User: What chemical problem does a binder face on this Campylobacter conserved domain protein?

Expert: The site spans helices and loops, mixing charged, polar and hydrophobic side chains. A binder has to cover the greasy parts while compensating any polar group it strips of water. Here the binder is a nanobody, numbered sequentially along its chain. Every structure and binding effect described is computed, not measured.

User: The target sequence is: MRKILILTLICTTLFGKININDASRYELMTLGKISAGQADMLINFRKNREITDVTDLRVITGFEKYDTEILEKNFDFSPKAVQEIPKKT
The starting nanobody is: EVQLVESGGGLVQAGGSLRLSCAASGSITNVLLSRWYRQAPGKQRELVASIFSDGYTHYVDSVKGRFTISRDNAENTLYLQMNSLKPEDTAVYYCWDLAYDGTYRDYWGQGTQVTVSS

Here is the predicted structure of the unmutated complex.
């Protein structure tokens, strides 16, 4: 457990920031210092739209008083280069 | 079907001013966040300014002190006052609203051209 956490933090530091739209629930909680509930609300928000700026967080339930600098410091908020419309199956 | 429509774009000399407007064709319930984006030829769309339902505003560094975003909630109209315009501000400007009524919905305008000549 602790060794996995240390390796995760080292890899993130060495390889740059994880994009906020790709971050796992665990990465959001640990690197973003947010609750499971906050992580779940953020993940639900991004299901239907890309988060493209840190100020998007202000409209997400549970983030009204959150210090957005923590997420901005630890995650990449840059828009992804290409977005394709999901195909129907 | 509600649509956003931008107006107020045009040709202006460097150092000049323009005021962009964005009006919805109908009612949008519970707008949480409004933004202006811009896209110059051959470049990716970029955020310019944001205004939240509580009145908090945020600007990209390149427009701070020159541009002012505002919203008239009675008229349901979003504004961008652009002062001290530079040729680098030349782009198509888009308005965008994010609303919530049990689900998040976004609305885009079609864009208005702003051209700043030197």
């Amino acid at each position: 457990m602790r060794k996995i956490l240390i390796l995760t933090l080292i890899c993130t530091t060495l390889f740059g920031k994880i994009n906020i739209n790709d971050a796992s629930r665990y990465e959001l909680m640990t690197l973003g210092k947010i609750s499971a509930g906050q992580a779940d609300m953020l993940i639900n928000f991004r299901k239907n739209r890309e988060i493209t700026d840190v100020t998007d967080l202000r409209v997400i339930t549970g983030f009204e008083k959150y210090d957005t600098e923590i997420l901005e410091k630890n995650f990449d908020f840059s828009p992804k280069a290409v977005q394709e419309i999901p195909k129907k199956t | 079907e509600v649509q956003l429509v931008e107006s107020g774009g045009g040709l202006v000399q460097a150092g000049g001013s323009l005021r962009l407007s964005c009006a919805a064709s109908g009612s949008i319930t519970n707008v949480l966040l409004s933004r202006w984006y811009r896209q110059a030829p051959g470049k990716q769309r970029e955020l310019v300014a944001s205004i939240f339902s509580d009145g908090y505003t945020h600007y990209v560094d390149s427009v701070k002190g020159r541009f002012t975003i505002s919203r008239d909630n009675a008229e349901n109209t979003l504004y961008l006052q652009m002062n001290s315009l530079k040729p680098e501000d030349t782009a198509v400007y888009y308005c965008w609203d994010l609303a919530y009524d049990g689900t998040y919905r976004d609305y885009w305008g079609q864009g208005t051209q702003v051209t700043v000549s030197s």
How are variants judged?

Expert: Each is compared with the reference, the best design so far, and its mutations carry forward only if it becomes the new reference. The first reference is the starting nanobody, which has no reliably predicted pose.

User: What does H to Y at position 58, in the binder's CDR2, do?

Expert: It is predicted to diminish binding. Tyrosine is larger than histidine, but neither design settles convincingly on the target, so no contact explains the difference.

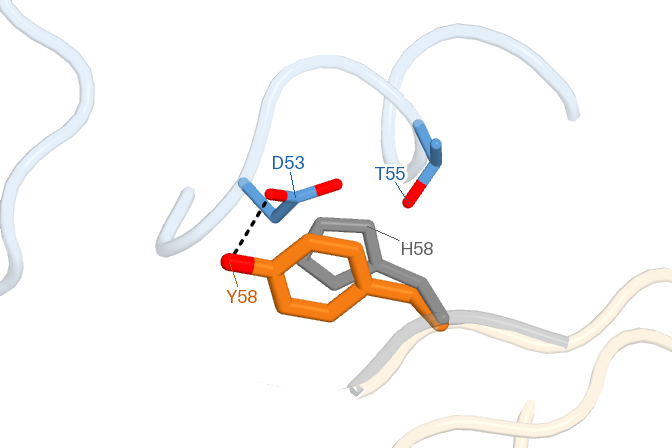
H to Y at position 58 near target D53 and T55, with the old binder overlaid on the new pose, the old side chain gray, the new one orange and target residues blue. Dashes in these pictures mark polar contacts in a single prediction; the description keeps to bonds found in a majority of the models.

User: And S to A at position 50, also in CDR2?

Expert: The calculation disfavors it. Alanine removes a hydroxyl that could form hydrogen bonds, though with both poses uncertain, no partner can be assigned.

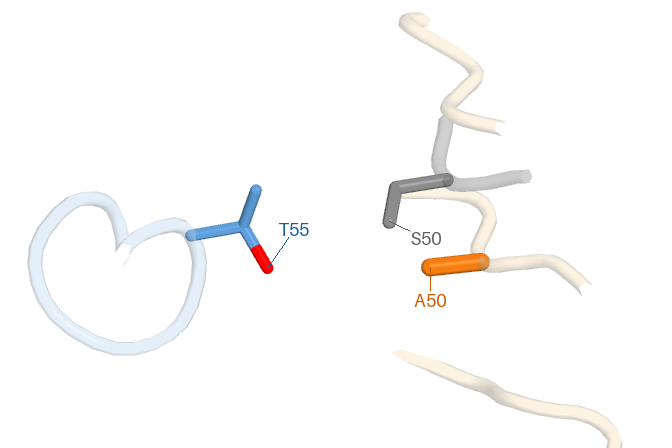
S to A at position 50, beside target T55.

User: What about F to L at position 52 in CDR2, with Y to R at position 104 in CDR3?

Expert: The modelled interface improves, and this variant becomes the reference. A well-defined pose appears, with binder L52 resting against T55 and R58 on a target helix. Binder R104 lies against target F45 and R49, with hydrogen bonds linking its backbone to R49 and its side chain to the V59 backbone. A smaller residue at 52 may let the surfaces close, but neither mutation can take the credit alone.

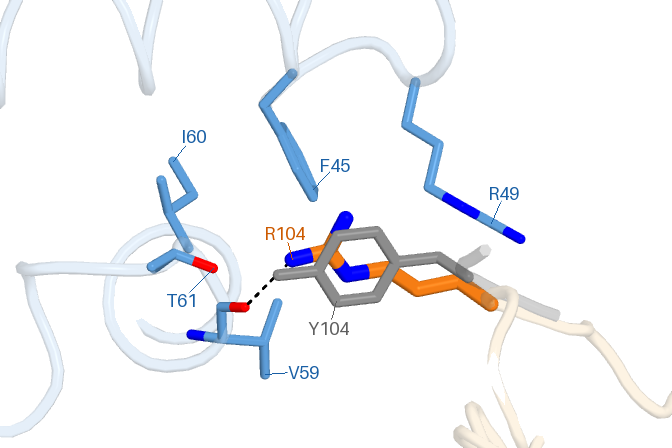
Y to R at position 104, with target F45, R49, V59, I60 and T61.

User: How does CDR2 take S to R at position 50 plus Y to S at position 56?

Expert: The pair is expected to hurt badly. In the reference, binder S50 hydrogen-bonds to target D53, and both S50 and Y56 touch target T55. The variant has no dependable pose. Arginine may be too long despite its suitable charge, or the missing ring at 56 may matter.

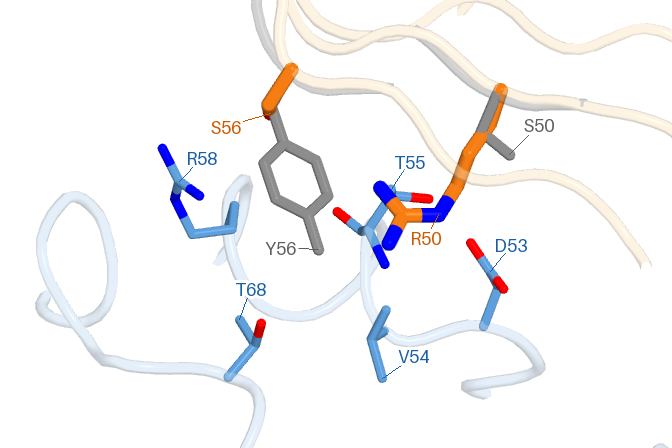
S to R at position 50 and Y to S at position 56, overlaid on the earlier pose near target D53, T55 and R58.

User: What happens with L to H at position 33, in CDR1?

Expert: Predicted binding diminishes. Binder L33 nestles against target T55 and V59, whereas histidine leaves the pose uncertain. A polar ring is probably a poor partner for their methyl groups.

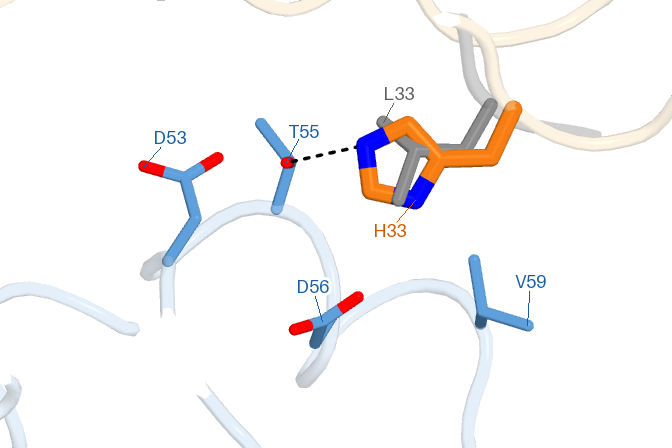
L to H at position 33, with target T55, D56 and V59.

User: And D to S at position 106, in CDR3?

Expert: The modelled interface deteriorates sharply. Binder D106 forms a salt bridge with target R49, which neutral serine cannot reproduce, and the pose becomes unreliable. This single mutation suggests that the charge pair helps anchor CDR3.

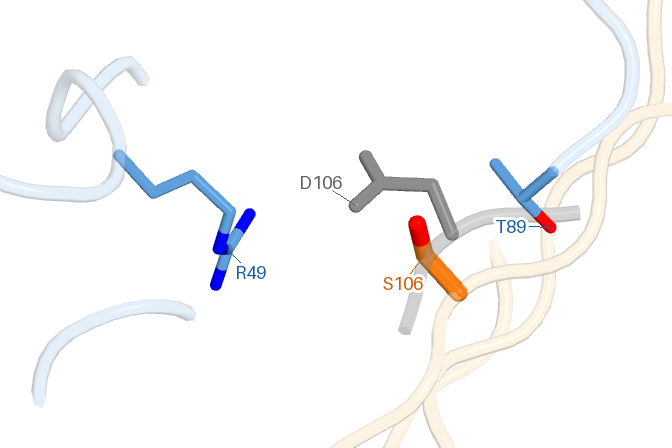
D to S at position 106, near target R49.

User: What does R to K at position 35, in CDR1, do?

Expert: It is predicted to boost binding, making this the new reference. Lysine keeps arginine's salt bridges with target D53 and D56, while the hydrogen bond moves from target T55 to T52. Binder Y37 now touches and hydrogen-bonds to T52 too, and binder L33 reaches target D56, although binder R104 stops packing against target R49. The compact ammonium group may fit this acidic patch better than a broad guanidinium, letting its neighbors settle in.

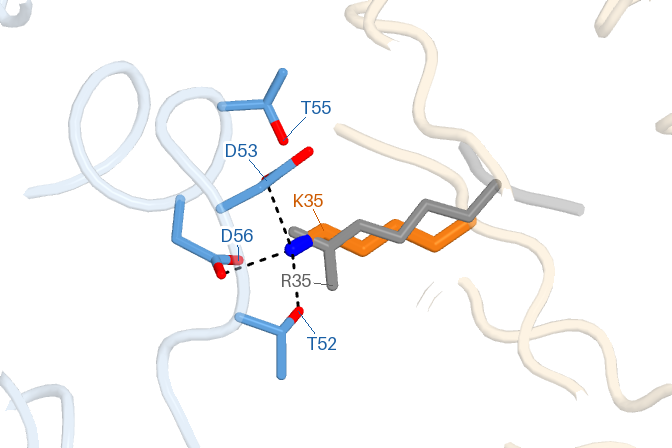
R to K at position 35, among target T52, D53, T55 and D56.

User: How about L to Y at position 33?

Expert: That is strongly disfavored by the calculation. The binder's leucine fits against target T55, D56 and V59, and with tyrosine no convincing pose remains. The long, rigid side chain may not fit that space.

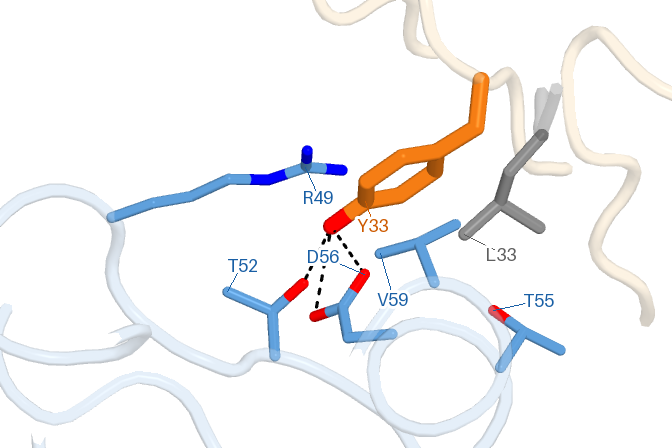
L to Y at position 33, with target T55, D56 and V59.

User: What about Y to W at position 56, together with W to D at position 96 in CDR3?

Expert: The modelled interface deteriorates greatly. Binder W56 keeps the contact with target T55 and adds R58. Binder W96 only grazes target R49 and D56, and its replacement has no lasting contact. Binder Y37 gains a hydrogen bond to target D53, and binder S50 and H58 make new contacts with T55. However, binder L33 loses T55 and D56, and binder R45 loses target I85. The tryptophan at 96 may support its neighbors, though either mutation could be responsible. Added contacts need not mean a better design.

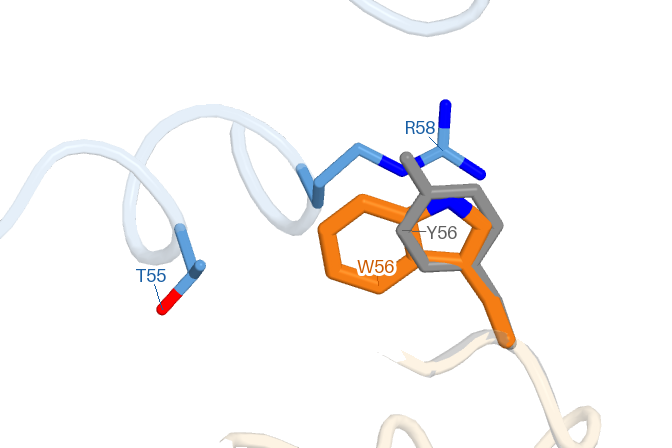
Y to W at position 56 near target T55 and R58, with the old binder overlaid on the new pose.

User: And S to D at position 50 with D to Y at position 106?

Expert: Together they are expected to hurt severely. The pose is no longer trustworthy. One mutation puts a negative charge where the binder's serine bonds to acidic target D53, and the other removes the charge partner of target R49. Either could suffice.

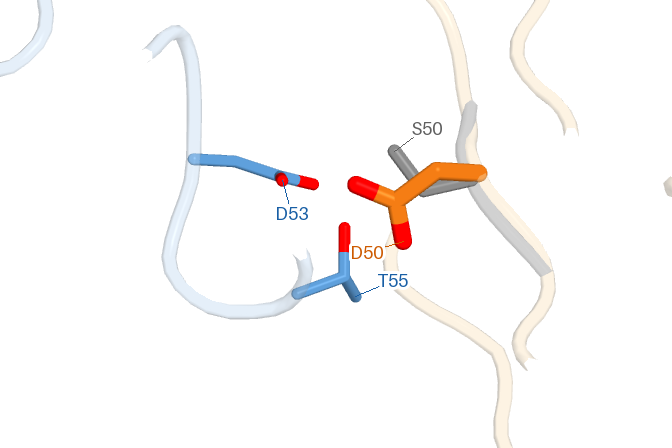
S to D at position 50, overlaid on the earlier pose beside target D53 and T55.

User: What does L to F at position 33 give?

Expert: A large drop in predicted binding. Leucine's fit against target T55, D56 and V59 gives way to an uncertain pose. Phenylalanine is hydrophobic and lacks tyrosine's hydroxyl, so shape seems to matter here as well as polarity.

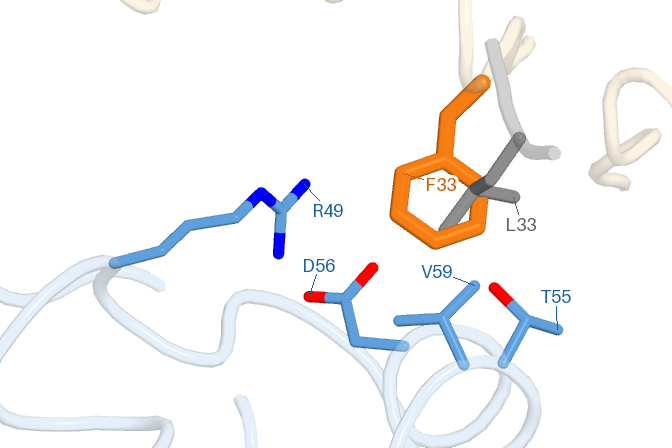
L to F at position 33, with target T55, D56 and V59.

User: How does L to E at position 33 fare alongside W to Y at position 96?

Expert: The calculation disfavors it heavily. No reliable pose emerges. Glutamate would bring a negative charge beside target D56 and hydrophobic V59, where leucine sits. Binder W96 only brushes the target, but its replacement may contribute too.

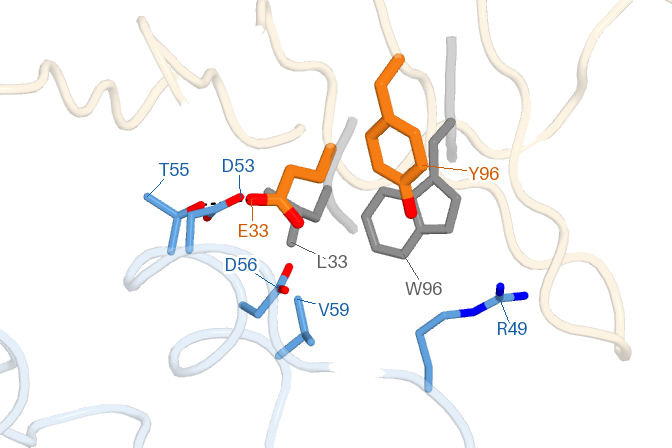
L to E at position 33 and W to Y at position 96, near target R49, T55, D56 and V59.

User: And L to H at position 52?

Expert: It is predicted to diminish binding greatly. Binder L52 leans on target T55 and R58, and histidine leaves the complex poorly defined. Leucine probably suits the threonine methyl and arginine's hydrocarbon stem better than a polar ring does.

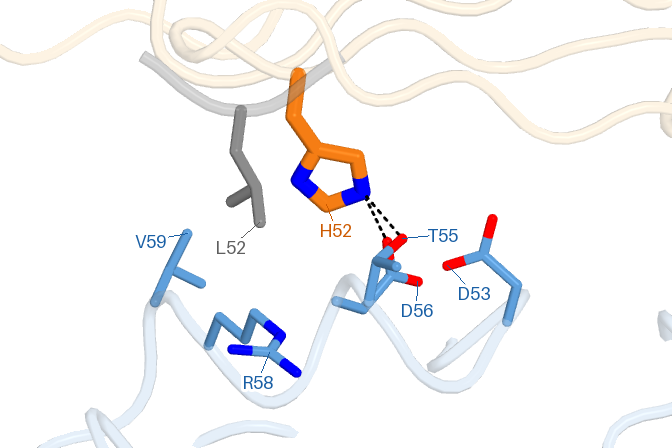
L to H at position 52, with target T55 and R58.

User: What about S to Y at position 50?

Expert: The modelled interface deteriorates markedly. The binder's serine bonds to target D53 while tucked against T55, and tyrosine yields no credible pose. It keeps a hydroxyl, but probably carries it too far out, on a ring with no room.

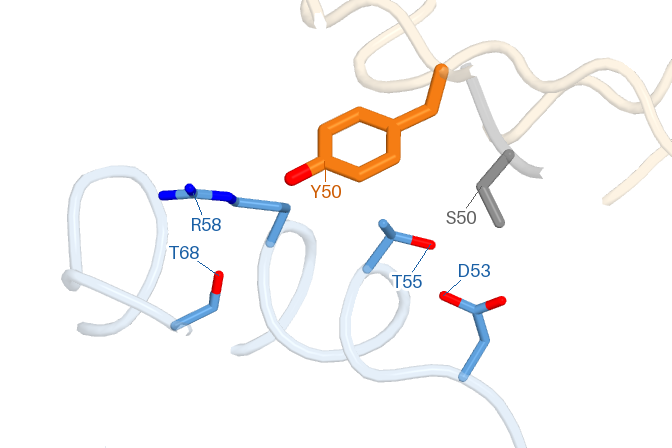
S to Y at position 50, near target D53, T55 and R58.

User: In CDR3, what about L to D at position 98 with R to L at position 105?

Expert: This is expected to hurt a great deal. Binder L98 lies against target F45, R49 and V59. Aspartate trades that for a salt bridge with R49, while binder D106 loses its own and binder W96 packs against R49. Position 105 makes no sustained target contact either way. The likeliest reading is that hydrophobic cover is sacrificed merely to relocate a charge pair, though neither mutation is isolated.

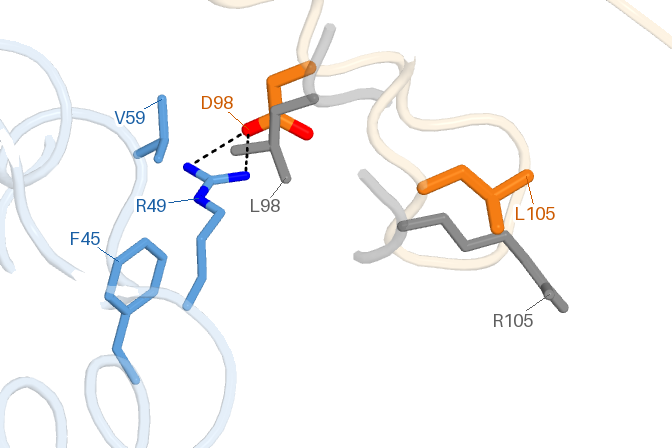
L to D at position 98 and R to L at position 105, with target F45, R49 and V59.

User: And S to L at position 50?

Expert: Predicted binding falls steeply. Leucine cannot replace serine's hydrogen bond to target D53, it may crowd T55, and the pose becomes doubtful. Together with alanine and the larger replacements, this suggests a need for both small size and a hydroxyl.

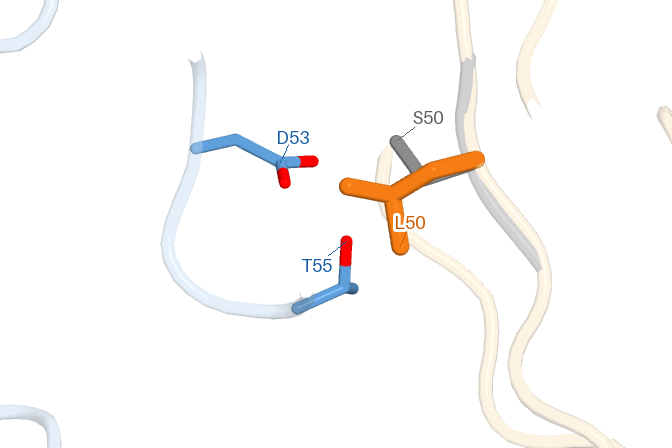
S to L at position 50, overlaid on the earlier pose beside target D53 and T55.

User: What happens with R to Y at position 104 plus R to V at position 105?

Expert: The calculation favors this variant, and it becomes the reference. Like the arginine, binder Y104 touches target F45 and hydrogen-bonds to the V59 backbone, but it also bonds to the backbone of T61. Binder L98 loses target V59, and V105 still has no steady partner. An aromatic ring tipped with a hydroxyl plausibly suits F45 and the nearby backbone, while removing arginines may ease repulsion from target R49. Their separate contributions are unknown. Since this restores the starting tyrosine, arginine at 104 is not required for a well-defined pose.

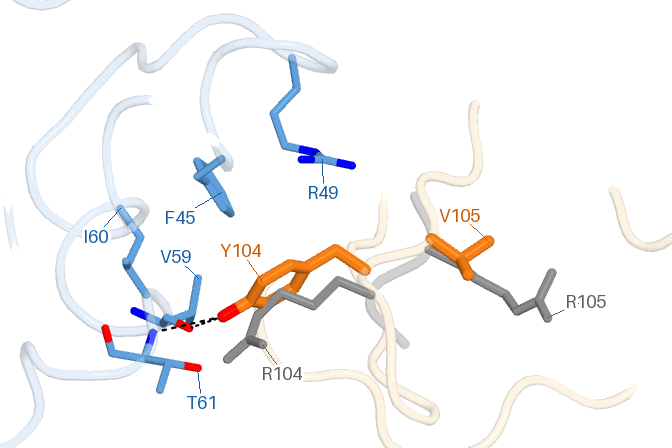
R to Y at position 104 and R to V at position 105, with target F45, R49, V59 and T61.

User: And L to F at position 32, in CDR1?

Expert: It is expected to hurt. Binder L32 sits against target V59, which phenylalanine only skims. Binder Y104 also loses its bond to the target T61 backbone, and binder D106 no longer packs against target R49. The ring may nudge CDR3 out of place.

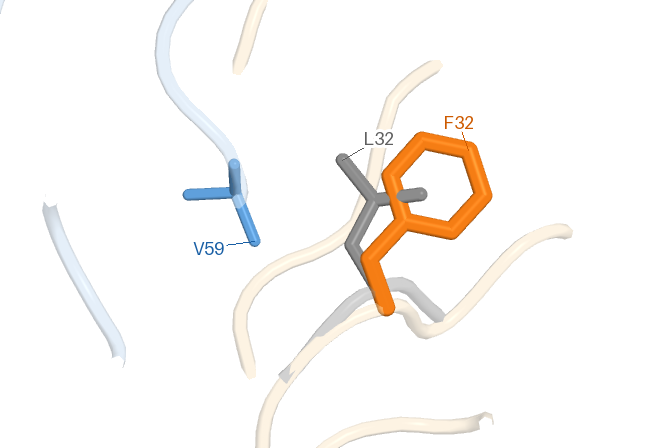
L to F at position 32, beside target V59.

User: Which design is best overall?

Expert: The current reference, which the calculation favors over the start by a wide margin. It carries R to K at position 35, F to L at position 52 and R to V at position 105.

Its sequence is: EVQLVESGGGLVQAGGSLRLSCAASGSITNVLLSKWYRQAPGKQRELVASILSDGYTHYVDSVKGRFTISRDNAENTLYLQMNSLKPEDTAVYYCWDLAYDGTYVDYWGQGTQVTVSS

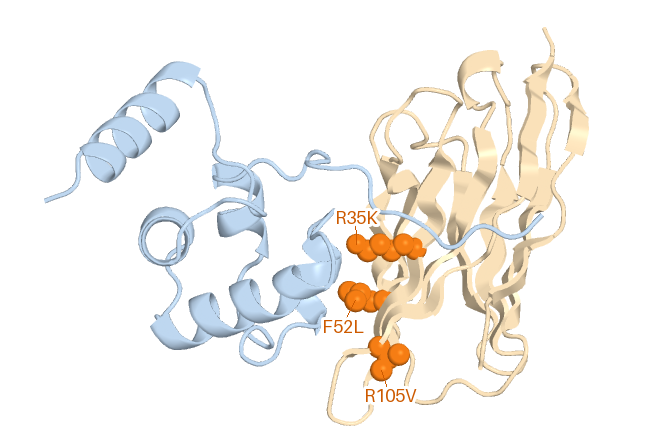
The final complex, with the target pale blue, the binder pale orange and side chains that differ from the start as orange spheres.

User: So what does this target want from a binder?

Expert: The predictions favor leucines at binder positions 32, 33 and 52, along the target helix bearing T55, R58 and V59. For the acidic patch, they favor lysine at 35, pairing with target D53 and D56, and a small serine at 50, bonding to D53. Around target F45 and R49, they favor leucine at 98, tyrosine at 104 and aspartate at 106, though only the last is supported by a single mutation.

Other modelled contacts extend the interface. Binder D54 pairs with target R58, binder Y56 covers target T55, binder H58 bonds to target D53, and binder Y37 bonds to target T52. Framework residues, including R45, Y94 and W108, meet the target loop around I85.

The predictions argue against rings at binder positions 32 and 33, histidine at 52, bulk or a missing hydroxyl at 50, and losing the charge at 106. Variants introducing acids at 33, 50, 96 or 98 are also disfavored, although each carries a second mutation.